Tuning a nanobody against a DUF1493 protein

The starting design was a 119-residue nanobody set against the helices and loops of a DUF1493 domain-containing protein from Enterobacterales.

Target: MMSTEDGVRALIKKHFWEMADEDSLSTGQYCVLPEDALAFFEEYFAVFNLNYSSFDFRKYFPQEGIFFLPNAMLPDYLKSDKHQPSPLTVQMLIASAKAGCWIDD

Starting nanobody: EVQLVESGGGVVQPGGSLRLSCAASGFLFQLYDMSWVRQAPGKGPEWVSSIYGNGSGTMYADSVKGRFTISRDNSKNTLYLQMNSLRPEDTALYYCAKDTYGFGYFDRSSQGTLVTVSS

This is the structural model for those sequences.
Amino acid sequence: MMSTEDGVRALIKKHFWEMADEDSLSTGQYCVLPEDALAFFEEYFAVFNLNYSSFDFRKYFPQEGIFFLPNAMLPDYLKSDKHQPSPLTVQMLIASAKAGCWIDD
Amino acid sequence: EVQLVESGGGVVQPGGSLRLSCAASGFLFQLYDMSWVRQAPGKGPEWVSSIYGNGSGTMYADSVKGRFTISRDNSKNTLYLQMNSLRPEDTALYYCAKDTYGFGYFDRSSQGTLVTVSS
Repeated sequence: MMSTEDGVRALIKKHFWEMADEDSLSTGQYCVLPEDALAFFEEYFAVFNLNYSSFDFRKYFPQEGIFFLPNAMLPDYLKSDKHQPSPLTVQMLIASAKAGCWIDD
Repeated sequence: EVQLVESGGGVVQPGGSLRLSCAASGFLFQLYDMSWVRQAPGKGPEWVSSIYGNGSGTMYADSVKGRFTISRDNSKNTLYLQMNSLRPEDTALYYCAKDTYGFGYFDRSSQGTLVTVSS
């Protein structure tokens, strides 16, 4: 039987690579692509049965626009978010899984 | 599998109102921004409106600002479009779309819902 922490680390390795507690999915030299992060969170929230009602994806992965349509078809204000990414660390993923809900301090 | 099912379309006179719904399944609805797109007969697709996954931000094409309101209920996995002051040029097939990063706007195999505005 795998601990919650071991389960989170295994899931990160499944989607990405082995990462340290302070490594971030959203910032730093090992950050991941937003679509890969979305695929990870789909499984992460389901596998650990977390209450993700407070999770704000754009806080960590500010978007450059709406990807459904070519950027040339969108108004300029839809093409970017104005804030910097907040770090989304492995430690946060482990803490949230243990708590049963998304926690971002 | 991602499924998007639109409803609420119909025939209405100019100045009238309709409320469209889009029922979503097969994905964690709250994680994704959603959009309404319409396609008039013989024309290409036109973006209408978008809403952030958490509902905090909304955007509208200039042609519909002040008349249309996009909203979502994440507890029901449902996207809405309230359309007021409808005009003949709003006649189109309306469909919802999931915002997907990467190379494809993956499909959604929805049929859309037809809105016809005529006197």

Numbering is sequential along each chain rather than by an antibody scheme. Binder Leu28 and Leu31 lay against target Glu42 and Phe45, binder Asp33 formed a salt bridge with target Arg58, and binder Trp47 and Met59 rested on target Leu78. All structures and binding changes were computed, not measured in the lab.

The first mutant combined L28V and L31Y. Besides their shared contacts, Leu28 made a backbone hydrogen bond to target Glu42, and Leu31 touched target Phe41 and Phe55. Predicted binding was weaker, and no reliable pose emerged. Tyrosine may have been too bulky for the aromatic patch, or valine too short.

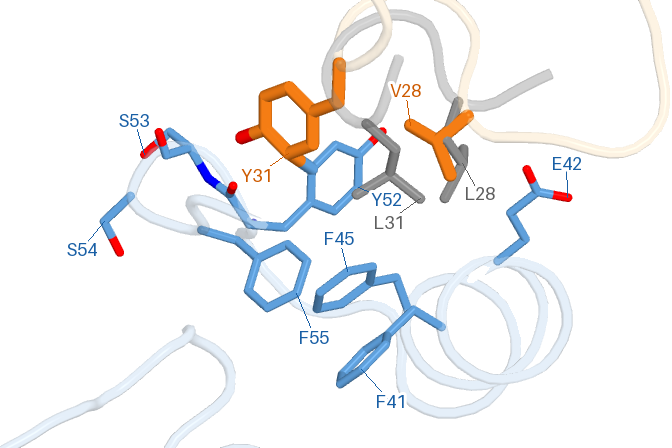
L31Y and L28V, with old side chains in gray, new ones in orange, and target residues including Phe41, Glu42, Phe45 and Phe55 in blue. Here and below, any dashes link polar atoms that lie close in one sampled model; the text counts only contacts that most of the models share.

L31N replaced the leucine on that aromatic patch, while S50V changed a serine with no steady partner. The pair underperformed in silico and could not be placed with confidence. Polar asparagine was probably a poor match for phenylalanine rings.

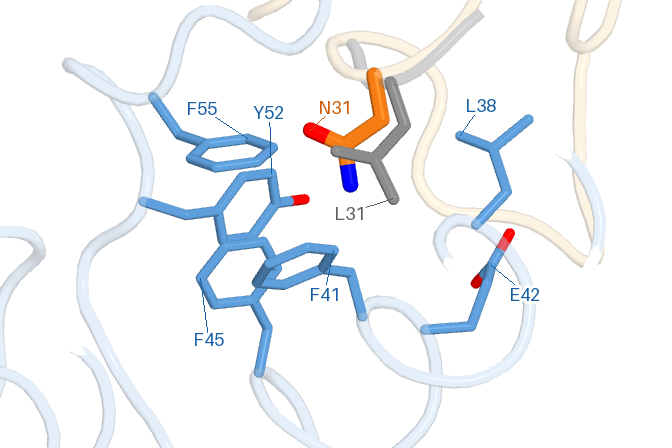
L31N laid onto the earlier pose, near target Phe41, Phe45 and Phe55.

M59G and Y101G removed two side chains: Met59 had touched target Tyr77 and Leu78, and Tyr101 target Pro34, Phe57 and Gln63. This was predicted to be tolerated, and the start remained the running best. Gly59 only grazed target Tyr77 and Gly101 had no steady contact, suggesting that neither side chain was essential.

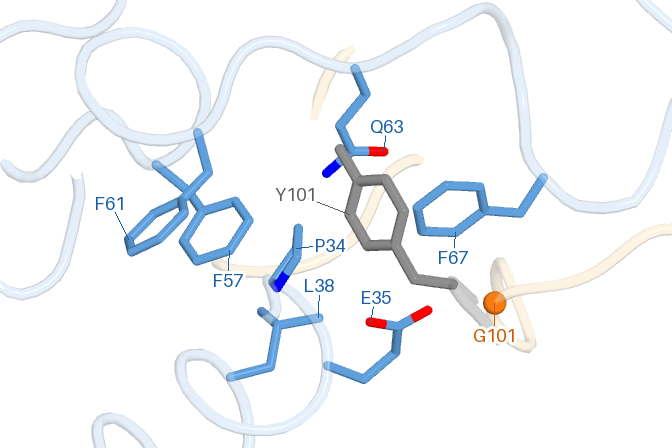
Y101G beside target Pro34, Phe57 and Gln63.

Next, Y101F altered that same tyrosine, and D33T replaced the partner of target Arg58. The combination was computed to be unfavorable, with an uncertain pose. Since Tyr101 had seemed dispensable, losing the aspartate's charge was the likelier cause.

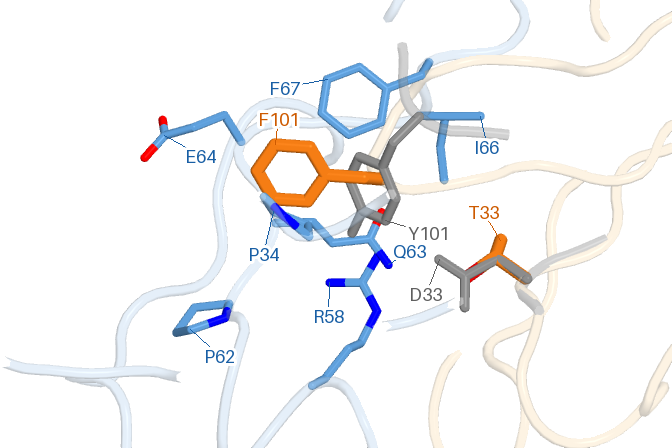
Y101F and D33T laid onto the earlier pose, near target Pro34, Arg58 and Gln63.

L28I reshaped the leucine on target Glu42 and Phe45, and G102R replaced a glycine without steady contacts. Predicted binding was stronger, making this the running best. Ile28 kept its contacts and added target Tyr52, Arg102 brushed target Phe67, and binder Asn54 gained a hydrogen bond to target Asp56. Better packing or added positive charge near an acidic target could have helped.

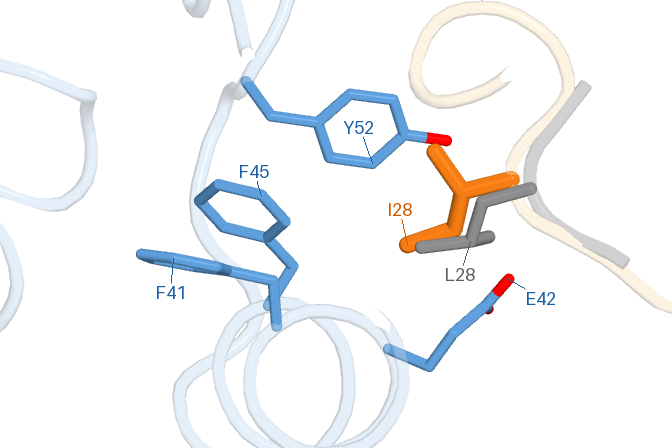
L28I among target Glu42, Phe45 and Tyr52.

On that background came Q30W and M59L. Gln30 had hydrogen-bonded to the target backbone at Tyr52, Ser53 and Phe55, while Met59 touched target Ile66 and Leu78. The swaps were predicted to be very damaging, and no dependable pose was found. Tryptophan probably could not reproduce the glutamine amide's bonds.

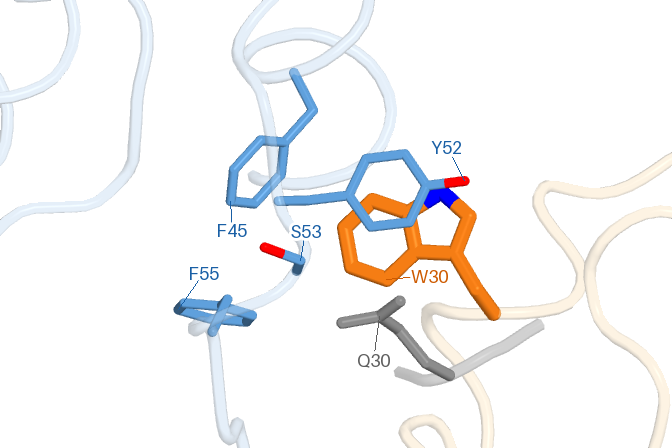
Q30W near target Tyr52, Ser53 and Phe55.

I28Y enlarged the residue on target Glu42, Phe45 and Tyr52, and D99S changed an aspartate that skimmed target Gln63, Ile66 and Phe67. Predicted binding was far weaker. With the pose unresolved, crowding at 28 and lost charge at 99 both remained possible reasons.

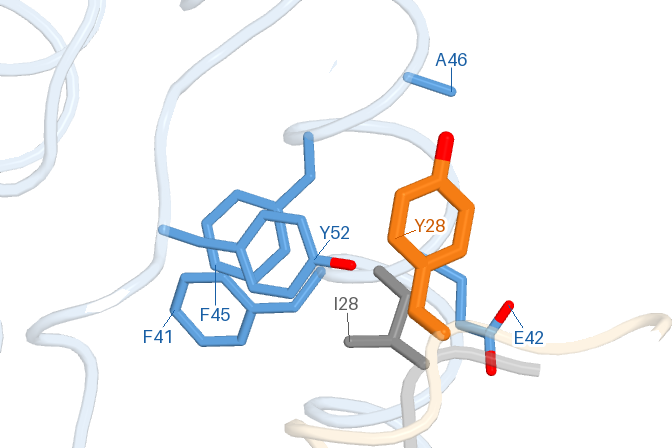
I28Y beside target Glu42, Phe45 and Tyr52.

G57K changed a glycine with no steady partner, and Y101G removed a ring lying on target Pro34, Leu38, Phe57 and Gln63. This mutant outperformed the running best in silico and replaced it. The nanobody shifted, Lys57 formed a salt bridge with target Asp81, and Gly101 grazed target Glu35. Binder Leu31 also regained target Phe41 and Phe45. The new charge pair plausibly helped, and removing the ring may have let the binder resettle.

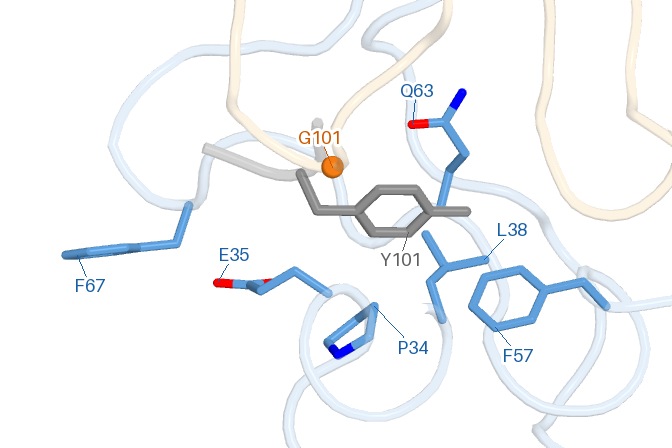
Y101G with target Pro34, Glu35, Leu38, Phe57 and Gln63.

N54S shortened the residue hydrogen-bonded to target Asp56, while F103G removed a ring from target Ile66. The pair was predicted to be advantageous and became the running best. Binder Ser54 kept the hydrogen bond, and Gly103 lightly touched target Leu78. These contacts did not explain the gain.

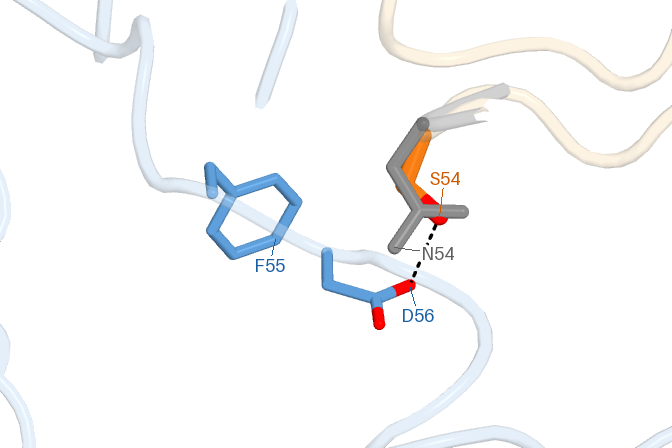
N54S next to target Phe55 and Asp56.

S54Y then replaced that serine on target Asp56, and M59L the methionine now on target Asp76 and Tyr77. Predicted binding weakened. In a shifted pose, Tyr54 lay across target Ser54, Phe55 and Asp56 without the hydrogen bond, Leu59 met target Leu78, and binder Lys57 lost its salt bridge. The extra packing apparently did not repay the polar losses.

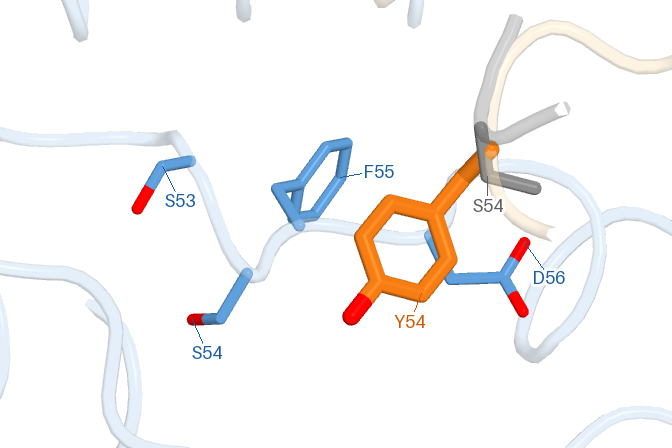
S54Y alongside target Ser54, Phe55 and Asp56.

Y32F removed the hydroxyl bonded to target Glu42, and D33N neutralized the partner of target Arg58. The result was computed to be highly unfavorable. Phe32 still lay against target Leu38 and Glu42, and Asn33 hydrogen-bonded to target Arg58 and Gln63. Shape was nearly preserved, so the charge, the hydroxyl or both probably mattered.

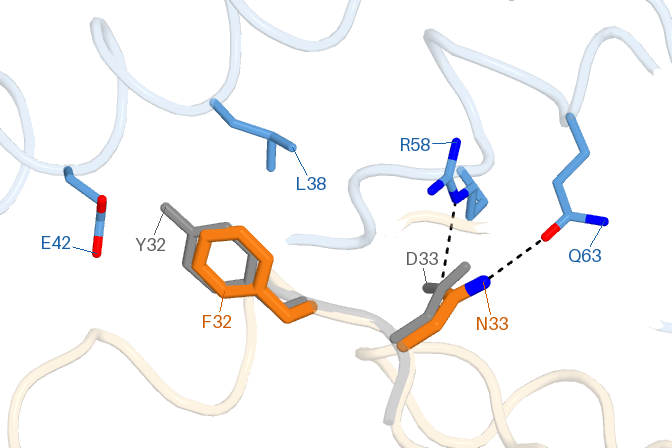
Y32F and D33N with target Leu38, Glu42, Arg58 and Gln63.

Q30F and M59Y put rings in place of the glutamine bonded to the target backbone and the methionine on target Asp76 and Tyr77. The mutant underperformed in silico. Phe30 touched target Phe45, Tyr52 and Phe55, and Tyr59 added a hydrogen bond to target Asp81. However, the backbone bonds vanished and binder Ile28 lost its aromatic contacts, which likely outweighed those gains.

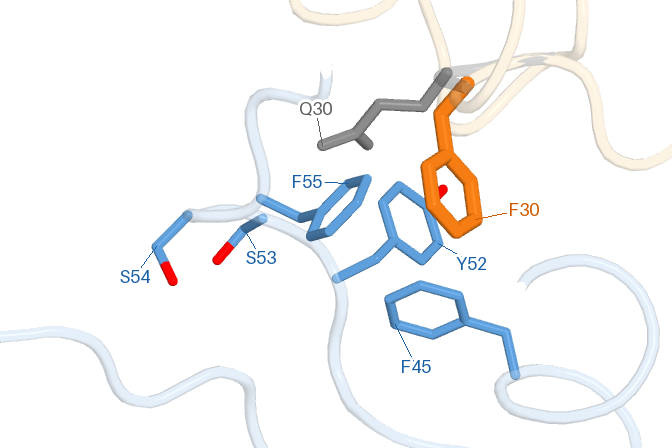
Q30F among target Phe45, Tyr52 and Phe55.

Y52G came with D99L. Binder Tyr52 had rested on target Arg58 and Gln63 and hydrogen-bonded to target Asp81, whereas Asp99 only brushed that arginine. Predicted binding was much weaker. The pose moved, leaving Gly52 scarcely touching target Arg58 and Leu99 against target Phe67. Losing either the ring or the acid could have been responsible.

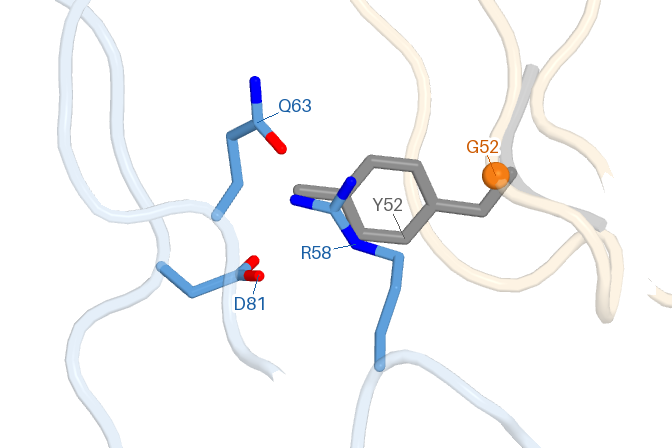
Y52G near target Arg58, Gln63 and Asp81.

I28L restored leucine beside target Glu42, Phe45 and Tyr52, while D33S replaced the aspartate paired with target Arg58. This was predicted to be severely damaging. Leu28 kept the isoleucine's contacts, but Ser33 hardly reached the arginine, pointing to the missing salt bridge.

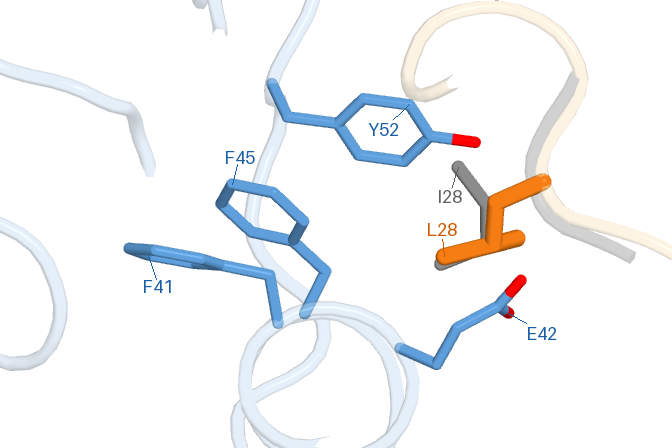
I28L with target Glu42, Phe45 and Tyr52.

D99N and G104L changed two lightly engaged residues, Asp99 near target Arg58 and Gly104 near target Tyr77 and Leu78. The mutant underperformed by a wide margin in silico. Asn99 grazed target Arg58 and Gln63, and Leu104 met target Leu69. The pose shifted, binder Met59 lost its packing, and binder Lys65 lost a salt bridge to target Asp76, which may explain the drop.

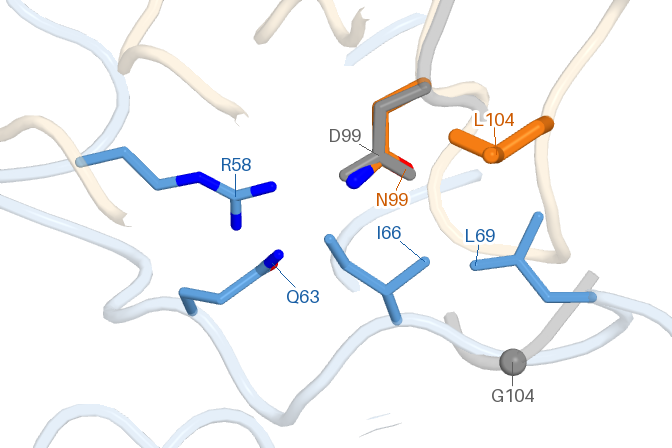
G104L and D99N near target Arg58, Gln63 and Leu69, with the old binder laid onto the new pose.

K57R exchanged the lysine paired with target Asp81, and G103E added an acid where glycine had skimmed target Leu78. The swaps were computed to be unfavorable. In an altered pose, Arg57 bonded to the backbone of target Tyr77 instead, and Glu103 brushed target Phe67. Losing the salt bridge and some of binder Trp47's packing probably contributed.

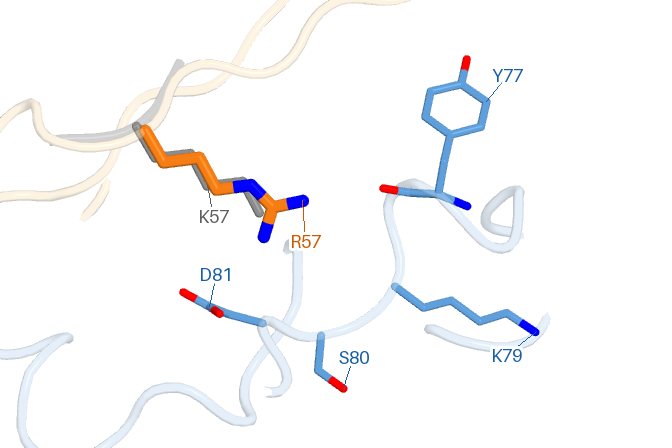
K57R beside target Tyr77 and Asp81.

Q30Y replaced the glutamine holding the target backbone, and D99H the aspartate near target Arg58. Predicted binding was far weaker. Tyr30 touched target Tyr52 without hydrogen bonds, and His99 had no steady partner. The missing backbone bonds were a likely cost, perhaps compounded by the change at 99.

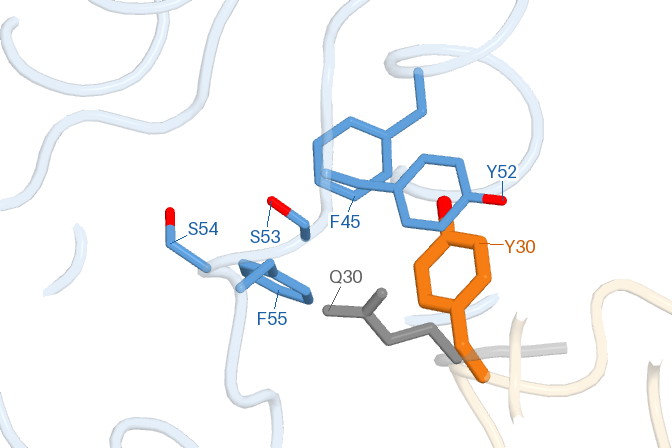
Q30Y near target Tyr52, Ser53 and Phe55.

L31I moved a branch point on the residue touching target Phe41, Glu42, Phe45 and Phe55, and K57R again changed the partner of target Asp81. Together they were predicted to be very damaging. Arg57 kept the salt bridge this time, while Ile31 traded target Phe41 for Leu38. Leucine's shape may matter, though such modest changes did not fully explain the loss.

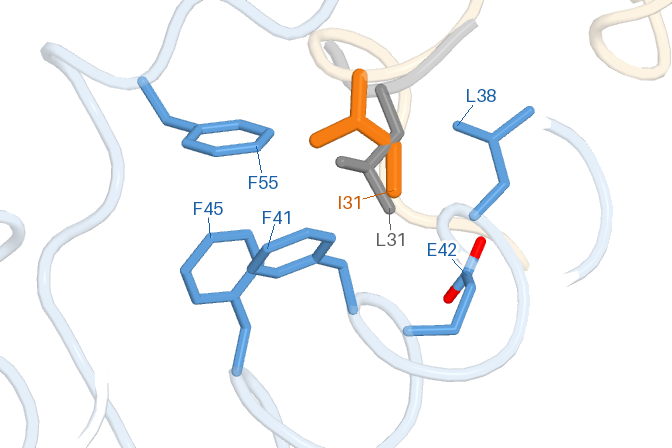
L31I among target Leu38, Phe41, Phe45 and Phe55.

D33S and G103S put serines in place of the aspartate on target Arg58 and the glycine near target Leu78. This mutant underperformed heavily in silico. The nanobody shifted, with Ser33 only grazing target Arg58 and Gln63, and Ser103 target Phe67. The broken salt bridge was again the leading suspect.

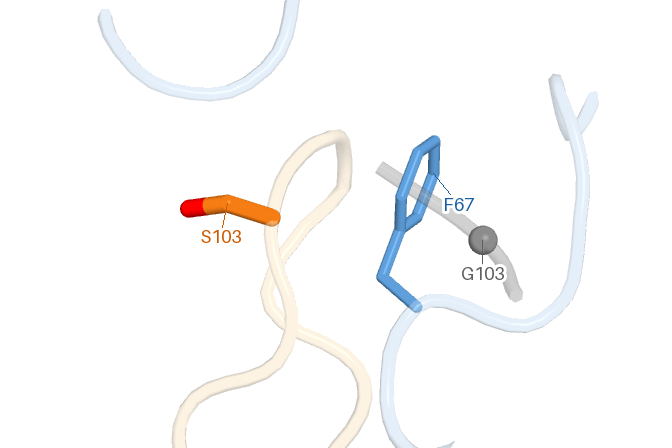
G103S near target Phe67, with the old binder laid onto the new pose.

The overall best was the ninth mutant, carrying L28I, N54S, G57K, Y101G, G102R and F103G. Its predicted binding was far stronger than the start's, and its interface was modelled with confidence.

Final nanobody: EVQLVESGGGVVQPGGSLRLSCAASGFIFQLYDMSWVRQAPGKGPEWVSSIYGSGSKTMYADSVKGRFTISRDNSKNTLYLQMNSLRPEDTALYYCAKDTGRGGYFDRSSQGTLVTVSS

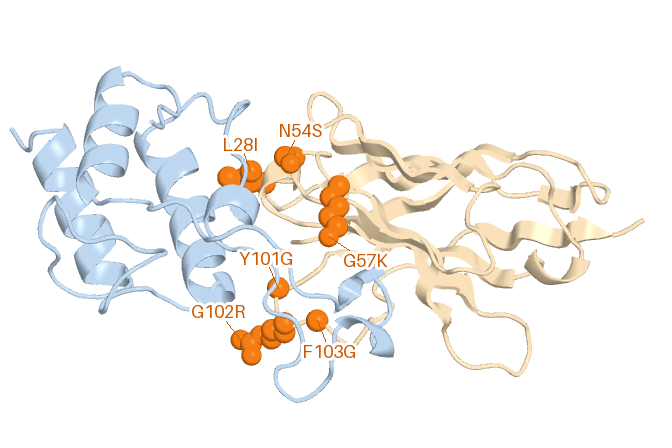
The final complex, with the target in pale blue, the binder in pale orange, and side chains that differ from the start as orange spheres.

Because swaps came in pairs, lessons about single positions are inferences. The predictions favored aliphatic side chains, Ile28 and Leu31, on the target's patch of Phe41, Phe45, Tyr52 and Phe55. Around them they favored hydrogen bonders: binder Gln30 to the target backbone, Tyr32 to target Glu42, a small Ser54 to target Asp56, and binder Tyr52 to target Asp81. They also favored complementary charges, above all binder Asp33 against target Arg58, with binder Lys57, Lys65 and Arg102 facing target Asp81, Asp76 and Glu35, respectively. Binder Trp47, Met59 and Phe106 covered target Tyr77, while glycine sufficed at 101 and 103.

The predictions argued against aromatic rings at binder position 30, replacing Leu31 or Lys57, and neutralizing Asp33. They also favored keeping Asp99: its contacts were faint, yet every mutant that changed it had far weaker predicted binding.